# A minibinder on the β-strands of a bacterial amino acid-binding protein

The surface covered here belongs to a bacterial amino acid-binding protein, possibly just one domain of it. It consists mostly of β-strands, with exposed backbone edges and hydrophobic side chains bordered by charged ones.

Target sequence: MSKYKVERVDVWVSGLRDRSGALAKAFATLSDAGADLEFVIARRTPTLPGGGVVFFTPIVGEQQETAARALGADVVDSVQTLRVEGENAAGQGAKVAGALAAAEINMHGFSAAVIGDRFVAYIGFDSEADASKAEAVLAAL

Starting binder, 65 residues: MKKIAEATPEGNIIKIEAEDATFYVMDVEDEVIIVHKLREKGKTTLYQIIIERKDDKITARVYVQ

The predicted pose of the binder on its target:
Amino acid sequence: MSKYKVERVDVWVSGLRDRSGALAKAFATLSDAGADLEFVIARRTPTLPGGGVVFFTPIVGEQQETAARALGADVVDSVQTLRVEGENAAGQGAKVAGALAAAEINMHGFSAAVIGDRFVAYIGFDSEADASKAEAVLAAL
Amino acid sequence: MKKIAEATPEGNIIKIEAEDATFYVMDVEDEVIIVHKLREKGKTTLYQIIIERKDDKITARVYVQ
């Protein structure tokens, strides 16, 4: 009986070419298709002036996938992502990160939020093997 | 409304404390914008976190709706 709900999530990626208006329009298009995005991360790309990349999840079902692809987005294949959810007892976020480090699993990225008694994290891994090992480690906590 | 975050010495994890939520973020570059939509006690809250690295200093701002 695990303390954490751990699930694989598909993360979608798109390029950003116009910063202030393009992101809002993209999210409006996705919302019109029924998307209810829970996690977004936008990063500036140093090699493309004024450009960047945006990662977002979840996209559920054919209608939302079609809208995302129409915006030029696609599912990320190079990073395997886990969504981890649980009750926040003191230090649960640090406990998750520490357990993965102790198992010598490298994380591609980590973003977590604690609000009230809830904890949610999105953790990226560079390989399926690392993601699977992380799932096993978190299930044992 | 927003606290300035400090990086931890290891793991590059940044703790960002807002009024009613705390965030932990890894792999900060020059500018990162993160959105978390969180549900707690029947209330849905949208957080936008803006993190900048400038002159090896990391600053963060949190906006909430």
């Amino acid at each position: 009986m695990s303390k954490y709900k751990v699930e694989r999530v598909d993360v979608w990626v798109s390029g950003l070419r116009d910063r202030s208006g393009a992101l809002a329009k993209a999210f409006a298009t996705l919302s019109d298709a029924g998307a209810d995005l829970e996690f977004v991360i936008a990063r500036r790309t140093p090699t493309l002036p004024g450009g960047g990349v945006v990662f977002f999840t979840p996209i559920v079902g054919e209608q939302q996938e079609t809208a995302a692809r129409a915006l030029g987005a696609d599912v990320v294949d190079s990073v395997q992502t886990l969504r981890v959810e649980g009750e926040n007892a003191a230090g649960q976020g640090a406990k998750v990160a520490g357990a993965l480090a102790a198992a010598e699993i490298n994380m591609h990225g980590f973003s977590a939020a604690v609000i009230g008694d809830r904890f949610v994290a999105y953790i990226g891994f560079d390989s399926e093997a690392d993601a699977s090992k992380a799932e096993a480690v978190l299930a044992a906590l | 409304m927003k606290k300035i975050a400090e990086a931890t010495p290891e793991g590059n994890i940044i703790k960002i404390e807002a009024e009613d939520a705390t965030f932990y973020v890894m792999d900060v570059e020059d500018e990162v914008i993160i959105v978390h939509k969180l549900r707690e006690k029947g209330k849905t809250t949208l957080y936008q976190i803006i993190i900048e690295r400038k002159d090896d200093k990391i600053t963060a701002r949190v906006y909430v709706q």

At the outset, binder strand 4 pairs with the target's F110–V114 stretch, and binder strand 5 with its E38–A42 stretch. All structures and binding effects are computed, not measured. Each step alters the current lead, initially the starting binder, and is compared with it.

## 1. What does V25I/I33L/V35K do?

Predicted affinity decreases sharply. In the current lead, V25 grazes the target on strand 4, while I33 and V35 on strand 5 make backbone hydrogen bonds to target A42 and V40. Lysine may suit the hydrophobic V40 poorly, but the variant has no reliable docked structure, and no single substitution can be blamed.

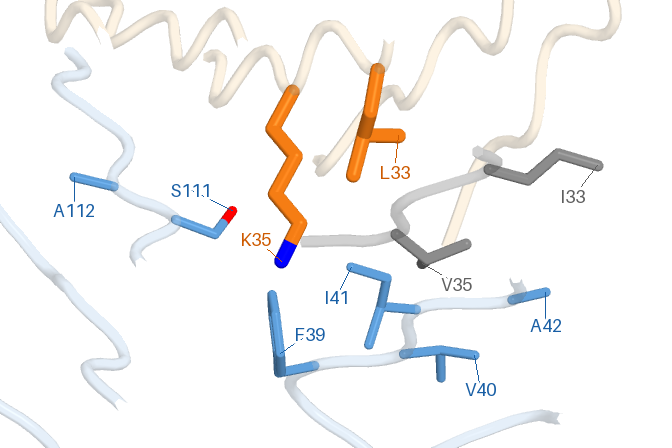
V35K and I33L near target V40 and A42, overlaid on the earlier pose, with old side chains gray, new ones orange and target residues blue. In every panel, a dashed line is a polar contact in that particular model; the text goes by what most predictions agree on, which may be fewer bonds.

## 2. How does M26Q/K37E/Y47R fare?

Computed binding goes far down. Binder M26 normally rests against target M107, G109 and F110, K37 forms a salt bridge with target D36, and Y47 touches target I115. The variant cannot be placed with confidence. Making hydrophobic contacts polar and reversing a charge beside an acid could each contribute.

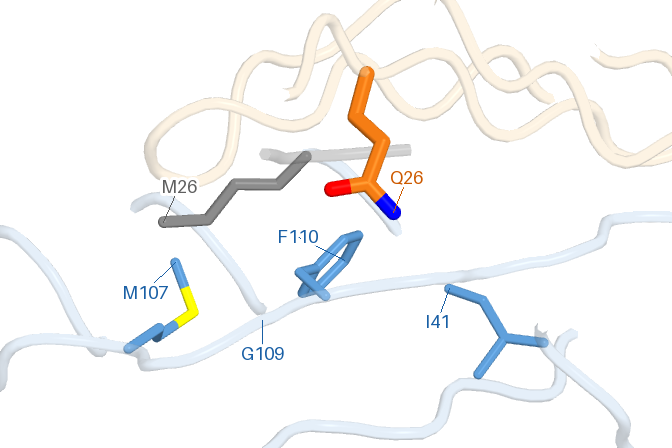
M26Q overlaid on the earlier pose, with target M107, G109 and F110.

## 3. What comes of E29R/L38F/Y47L?

The combination is predicted to be neutral and is not kept. Loop position 29 makes no lasting contact either way, and L47 meets target I115 as tyrosine does. On strand 5, F38 retains target I115 and V120 but trades A113 for R118. Binder V35 and H36 lose some contacts, so the larger ring may merely redistribute the packing.

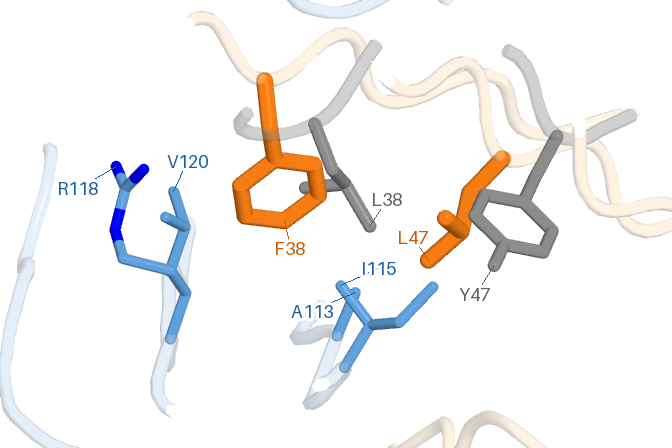
L38F and Y47L with target A113, I115, R118 and V120.

## 4. What is the effect of E31D?

It is expected to enhance affinity, and this design becomes the current lead. In the loop before strand 5, E31 forms salt bridges with target R19 and R44. D31 gives up R19, keeps R44 and adds a backbone hydrogen bond to it. The shorter acid plausibly lets the loop settle closer and extend the strand pairing.

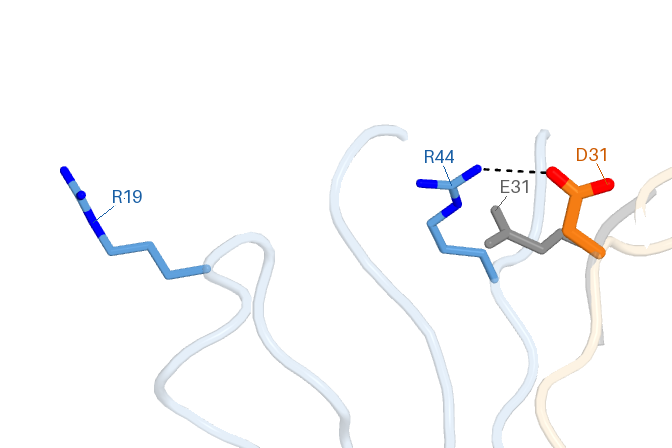
E31D with target R19 and R44.

## 5. What happens with D27Q?

The result is a large predicted loss, with no dependable binding pose. Binder D27 has no persistent target contact, so contacts do not explain this. Aspartate often stabilizes turns, and here it may shape the loop after strand 4.

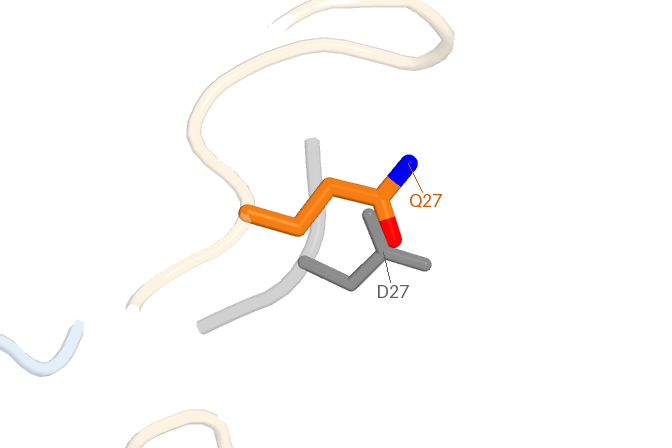
D27Q overlaid on the earlier pose, with no target residue close enough to show.

## 6. How does V32E/V35T/H36F compare?

Predicted affinity increases, and all three strand 5 substitutions join E31D in the current lead. E32 preserves valine's contact with target I41 and adds a salt bridge to target R43, which binder D30 now also touches. T35 keeps the backbone bond to target V40 but loses the packing there.

F36 gives up histidine's hydrogen bond to target S111, lying instead against target F39, S111, A112, A113, V120 and Y122. Both the charge pair and a nonpolar ring in this largely hydrophobic patch could help, but their shares cannot be separated.

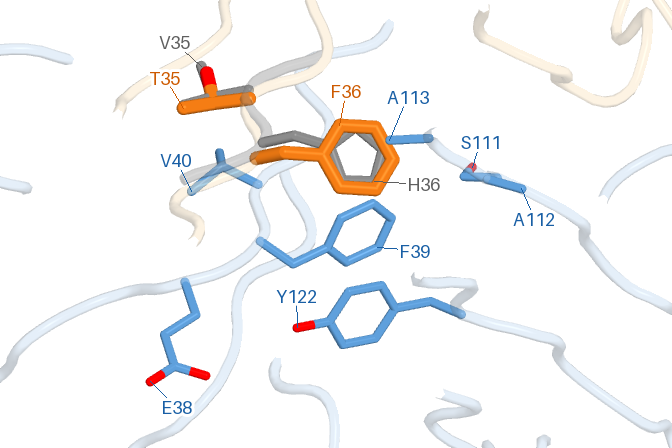
H36F and V35T with target F39, V40, S111, A113 and Y122.

## 7. What does I4V/D27Q/T35I change?

Computed binding goes down steeply, leaving no trustworthy pose. Binder I4, on strand 1, and D27 have no stable target contacts, while T35 pairs with target V40. D27Q is predicted to be very damaging alone in step 5 and may account for this, so little is learned about the other two.

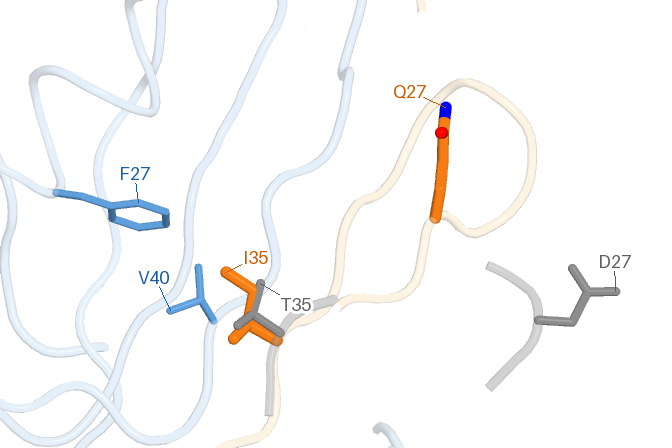
T35I and D27Q, with target F27 and V40.

## 8. Does D20Y make a difference?

Predicted affinity is essentially unchanged, and the current lead stays. Both residues at this loop position only brush target V114, I115 and G116, so the ring apparently finds little to bury itself against. Elsewhere, binder D30 gains a hydrogen bond to target T45.

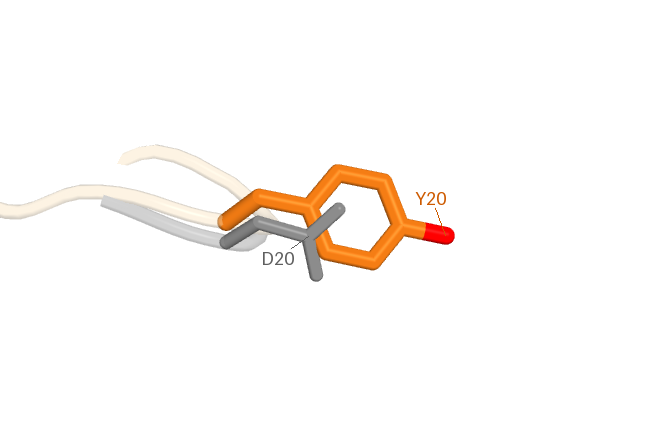
D20Y, with no target residue near enough to draw.

## 9. What about I58L?

It is predicted to be neutral and is set aside. Neither residue at this strand 7 position engages the target consistently, and the similar side chains probably serve the fold equally well.

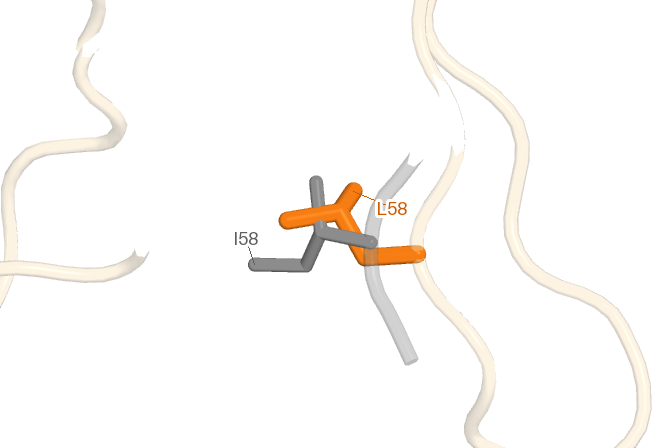
I58L, with no target residue in close range.

## 10. What follows from E40Y?

Computed binding holds level, so E40 remains. This strand 5 glutamate only skims target R118, whereas tyrosine lies against target I115, G116 and R118 and hydrogen bonds to target D117. Meanwhile, binder Y24 loses target V114 and binder F36 loses target V120, possibly offsetting the new contacts.

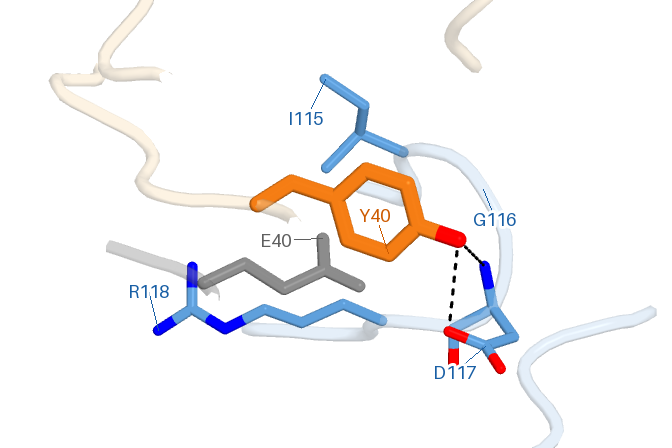
E40Y with target I115, G116, D117 and R118.

## 11. Does D30E matter?

No real change in affinity is expected, and D30 is retained. In its loop, D30 touches target R43 and R44, while E30 touches only R43. Both keep a negative charge beside the arginines, which may explain the tolerance.

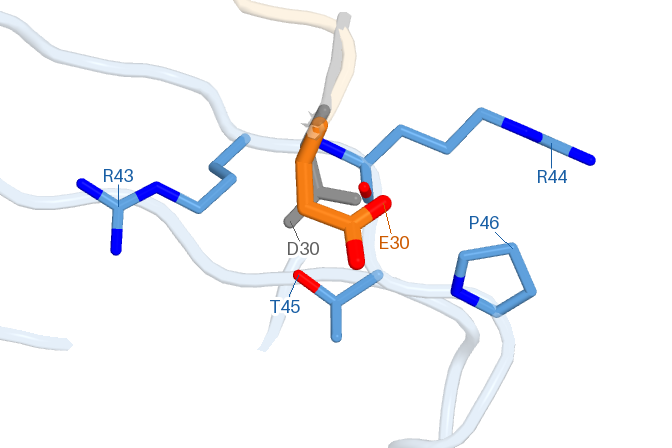
D30E with target R43, R44, T45 and P46.

## 12. How does F36V perform?

It is predicted to be strongly deleterious. Of the patch that phenylalanine covers, valine reaches only target F39. Binder M26 also loses target H108, although binder L38 gains target R118. Valine is hydrophobic and suits strands, so the likely shortcoming is size.

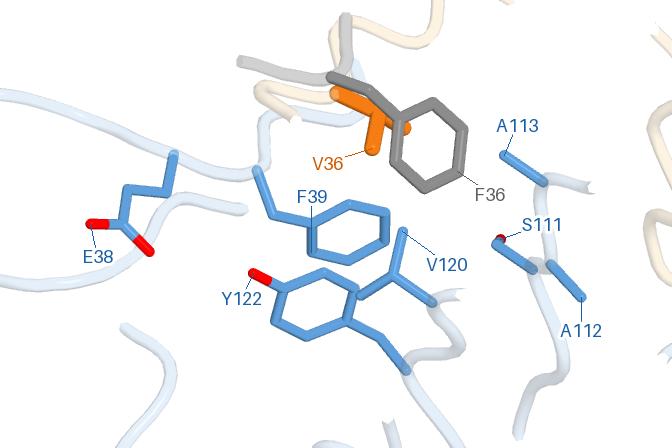
F36V with target F39, S111, A112, A113, V120 and Y122.

## 13. What results from D20Y/T35I/R39P?

Predicted affinity decreases greatly, and the binder's placement becomes uncertain. D20Y alone changes little, which points toward strand 5. There, binder T35 pairs with target V40, and binder R39 forms salt bridges with target D36 and E38. Proline removes that charge and disrupts strands, making it the likelier cause, though T35I cannot be excluded.

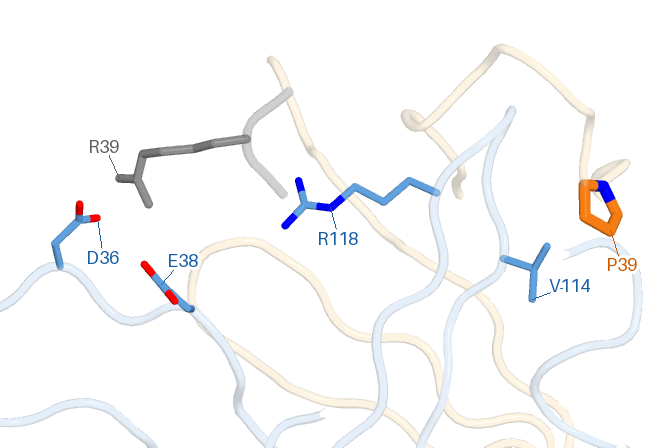
R39P overlaid on the earlier pose, with target D36 and E38.

## 14. How does F23N/E32G/E40K turn out?

It is expected to reduce affinity severely. The substitutions remove binder F23's ring from target A113, delete the side chain meeting target I41 and R43, and put a positive charge near target R118. Glycine may also loosen strand 5. With no credible pose and no separate tests, these remain possibilities.

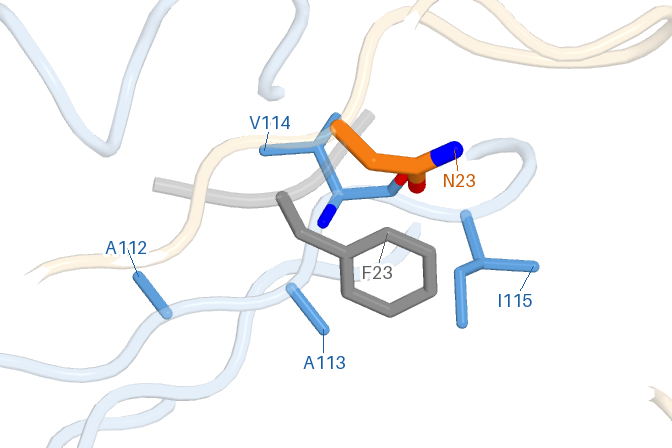
F23N overlaid on the earlier pose, with target A112, A113, V114 and I115.

## 15. What does F36A do?

Computed binding goes down substantially. Like valine, alanine retains only target F39 from the ring's contacts. Binder D30 picks up target T45, while binder Y24 loses target V114. Together, the two small replacements suggest that this patch needs a large side chain to cover it.

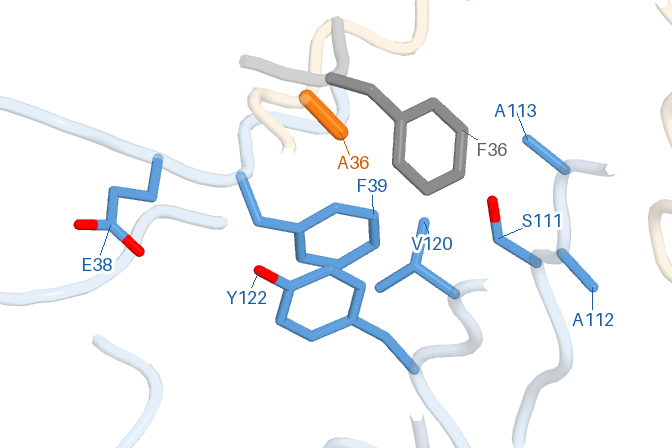
F36A with target F39, S111, A112, A113, V120 and Y122.

## 16. What is the outcome of E32D/I33L/I34M?

These strand 5 substitutions are predicted to be neutral and are not adopted. D32 preserves the contact with target I41 and the salt bridge to R43. L33 keeps the backbone bond to target A42, and M34 reaches target F39 as well as I41. Neighboring contacts shift, but the chemistry is largely conserved. I33L therefore seems an unlikely sole cause of the result in step 1.

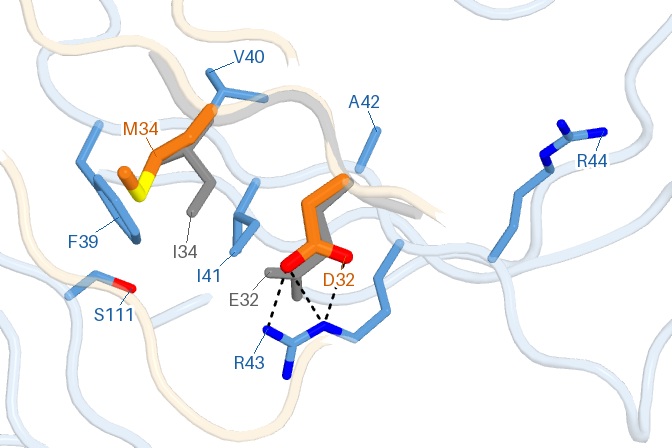
E32D and I34M with target F39, I41 and R43.

## 17. How does T35N behave?

Predicted affinity stays about the same, and T35 is kept. Asparagine maintains the backbone bond to target V40 and adds packing against it. The backbone pairing may matter more here than the choice between these small side chains.

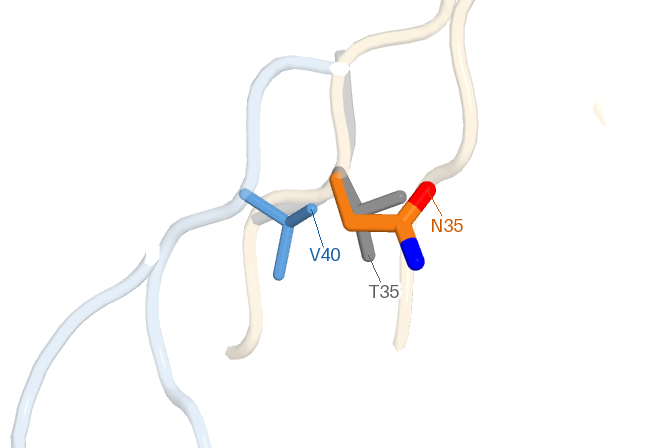
T35N with target V40.

## 18. What is the effect of M26K?

This gives a predicted loss, so M26 stays. Lysine keeps the backbone bond to target F110 and contacts with H108, G109 and F110, but loses M107. Binder V28 and D30 also lose target R43. A charged tip probably suits this partly hydrophobic spot less well than methionine.

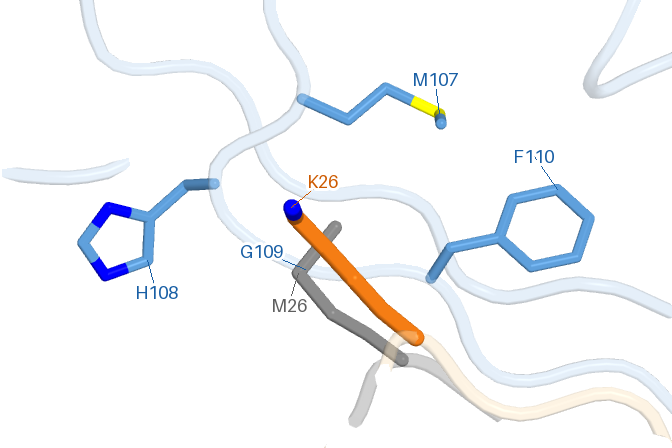
M26K with target M107, H108, G109 and F110.

## What does this target want from a binder?

The best design overall comes from step 6 and carries E31D/V32E/V35T/H36F. Its interface is modelled with confidence, and its predicted affinity exceeds that of the starting binder.

Final sequence: MKKIAEATPEGNIIKIEAEDATFYVMDVEDDEIITFKLREKGKTTLYQIIIERKDDKITARVYVQ

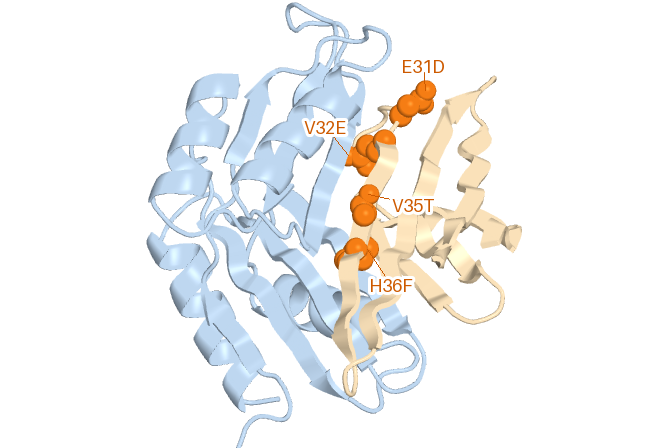
The final complex, with the target pale blue, the binder pale orange and side chains that differ from the start as orange spheres.

The predictions favor backbone pairing along both target edges: binder positions 22, 24 and 26 with target V114, A112 and F110, and binder positions 31, 33, 35 and 37 with target R44, A42, V40 and E38.

Among side chains, they favor a large ring at binder position 36, over target F39, A113 and Y122, and methionine over lysine at 26. Hydrophobic residues at 23, 34, 38 and 47 complete the modelled packing, while threonine or asparagine serves at 35. Acids at 30–32, with aspartate preferred at 31, complement target R43 and R44. Binder K37 and R39 answer the target's acidic D36 and E38, though neither is tested alone.

The predictions argue against shrinking F36, placing lysine at 26, or replacing D27 with glutamine despite its lack of steady target contact. Proline or glycine in strand 5, and lysine at 35, are suspect only from combined substitutions.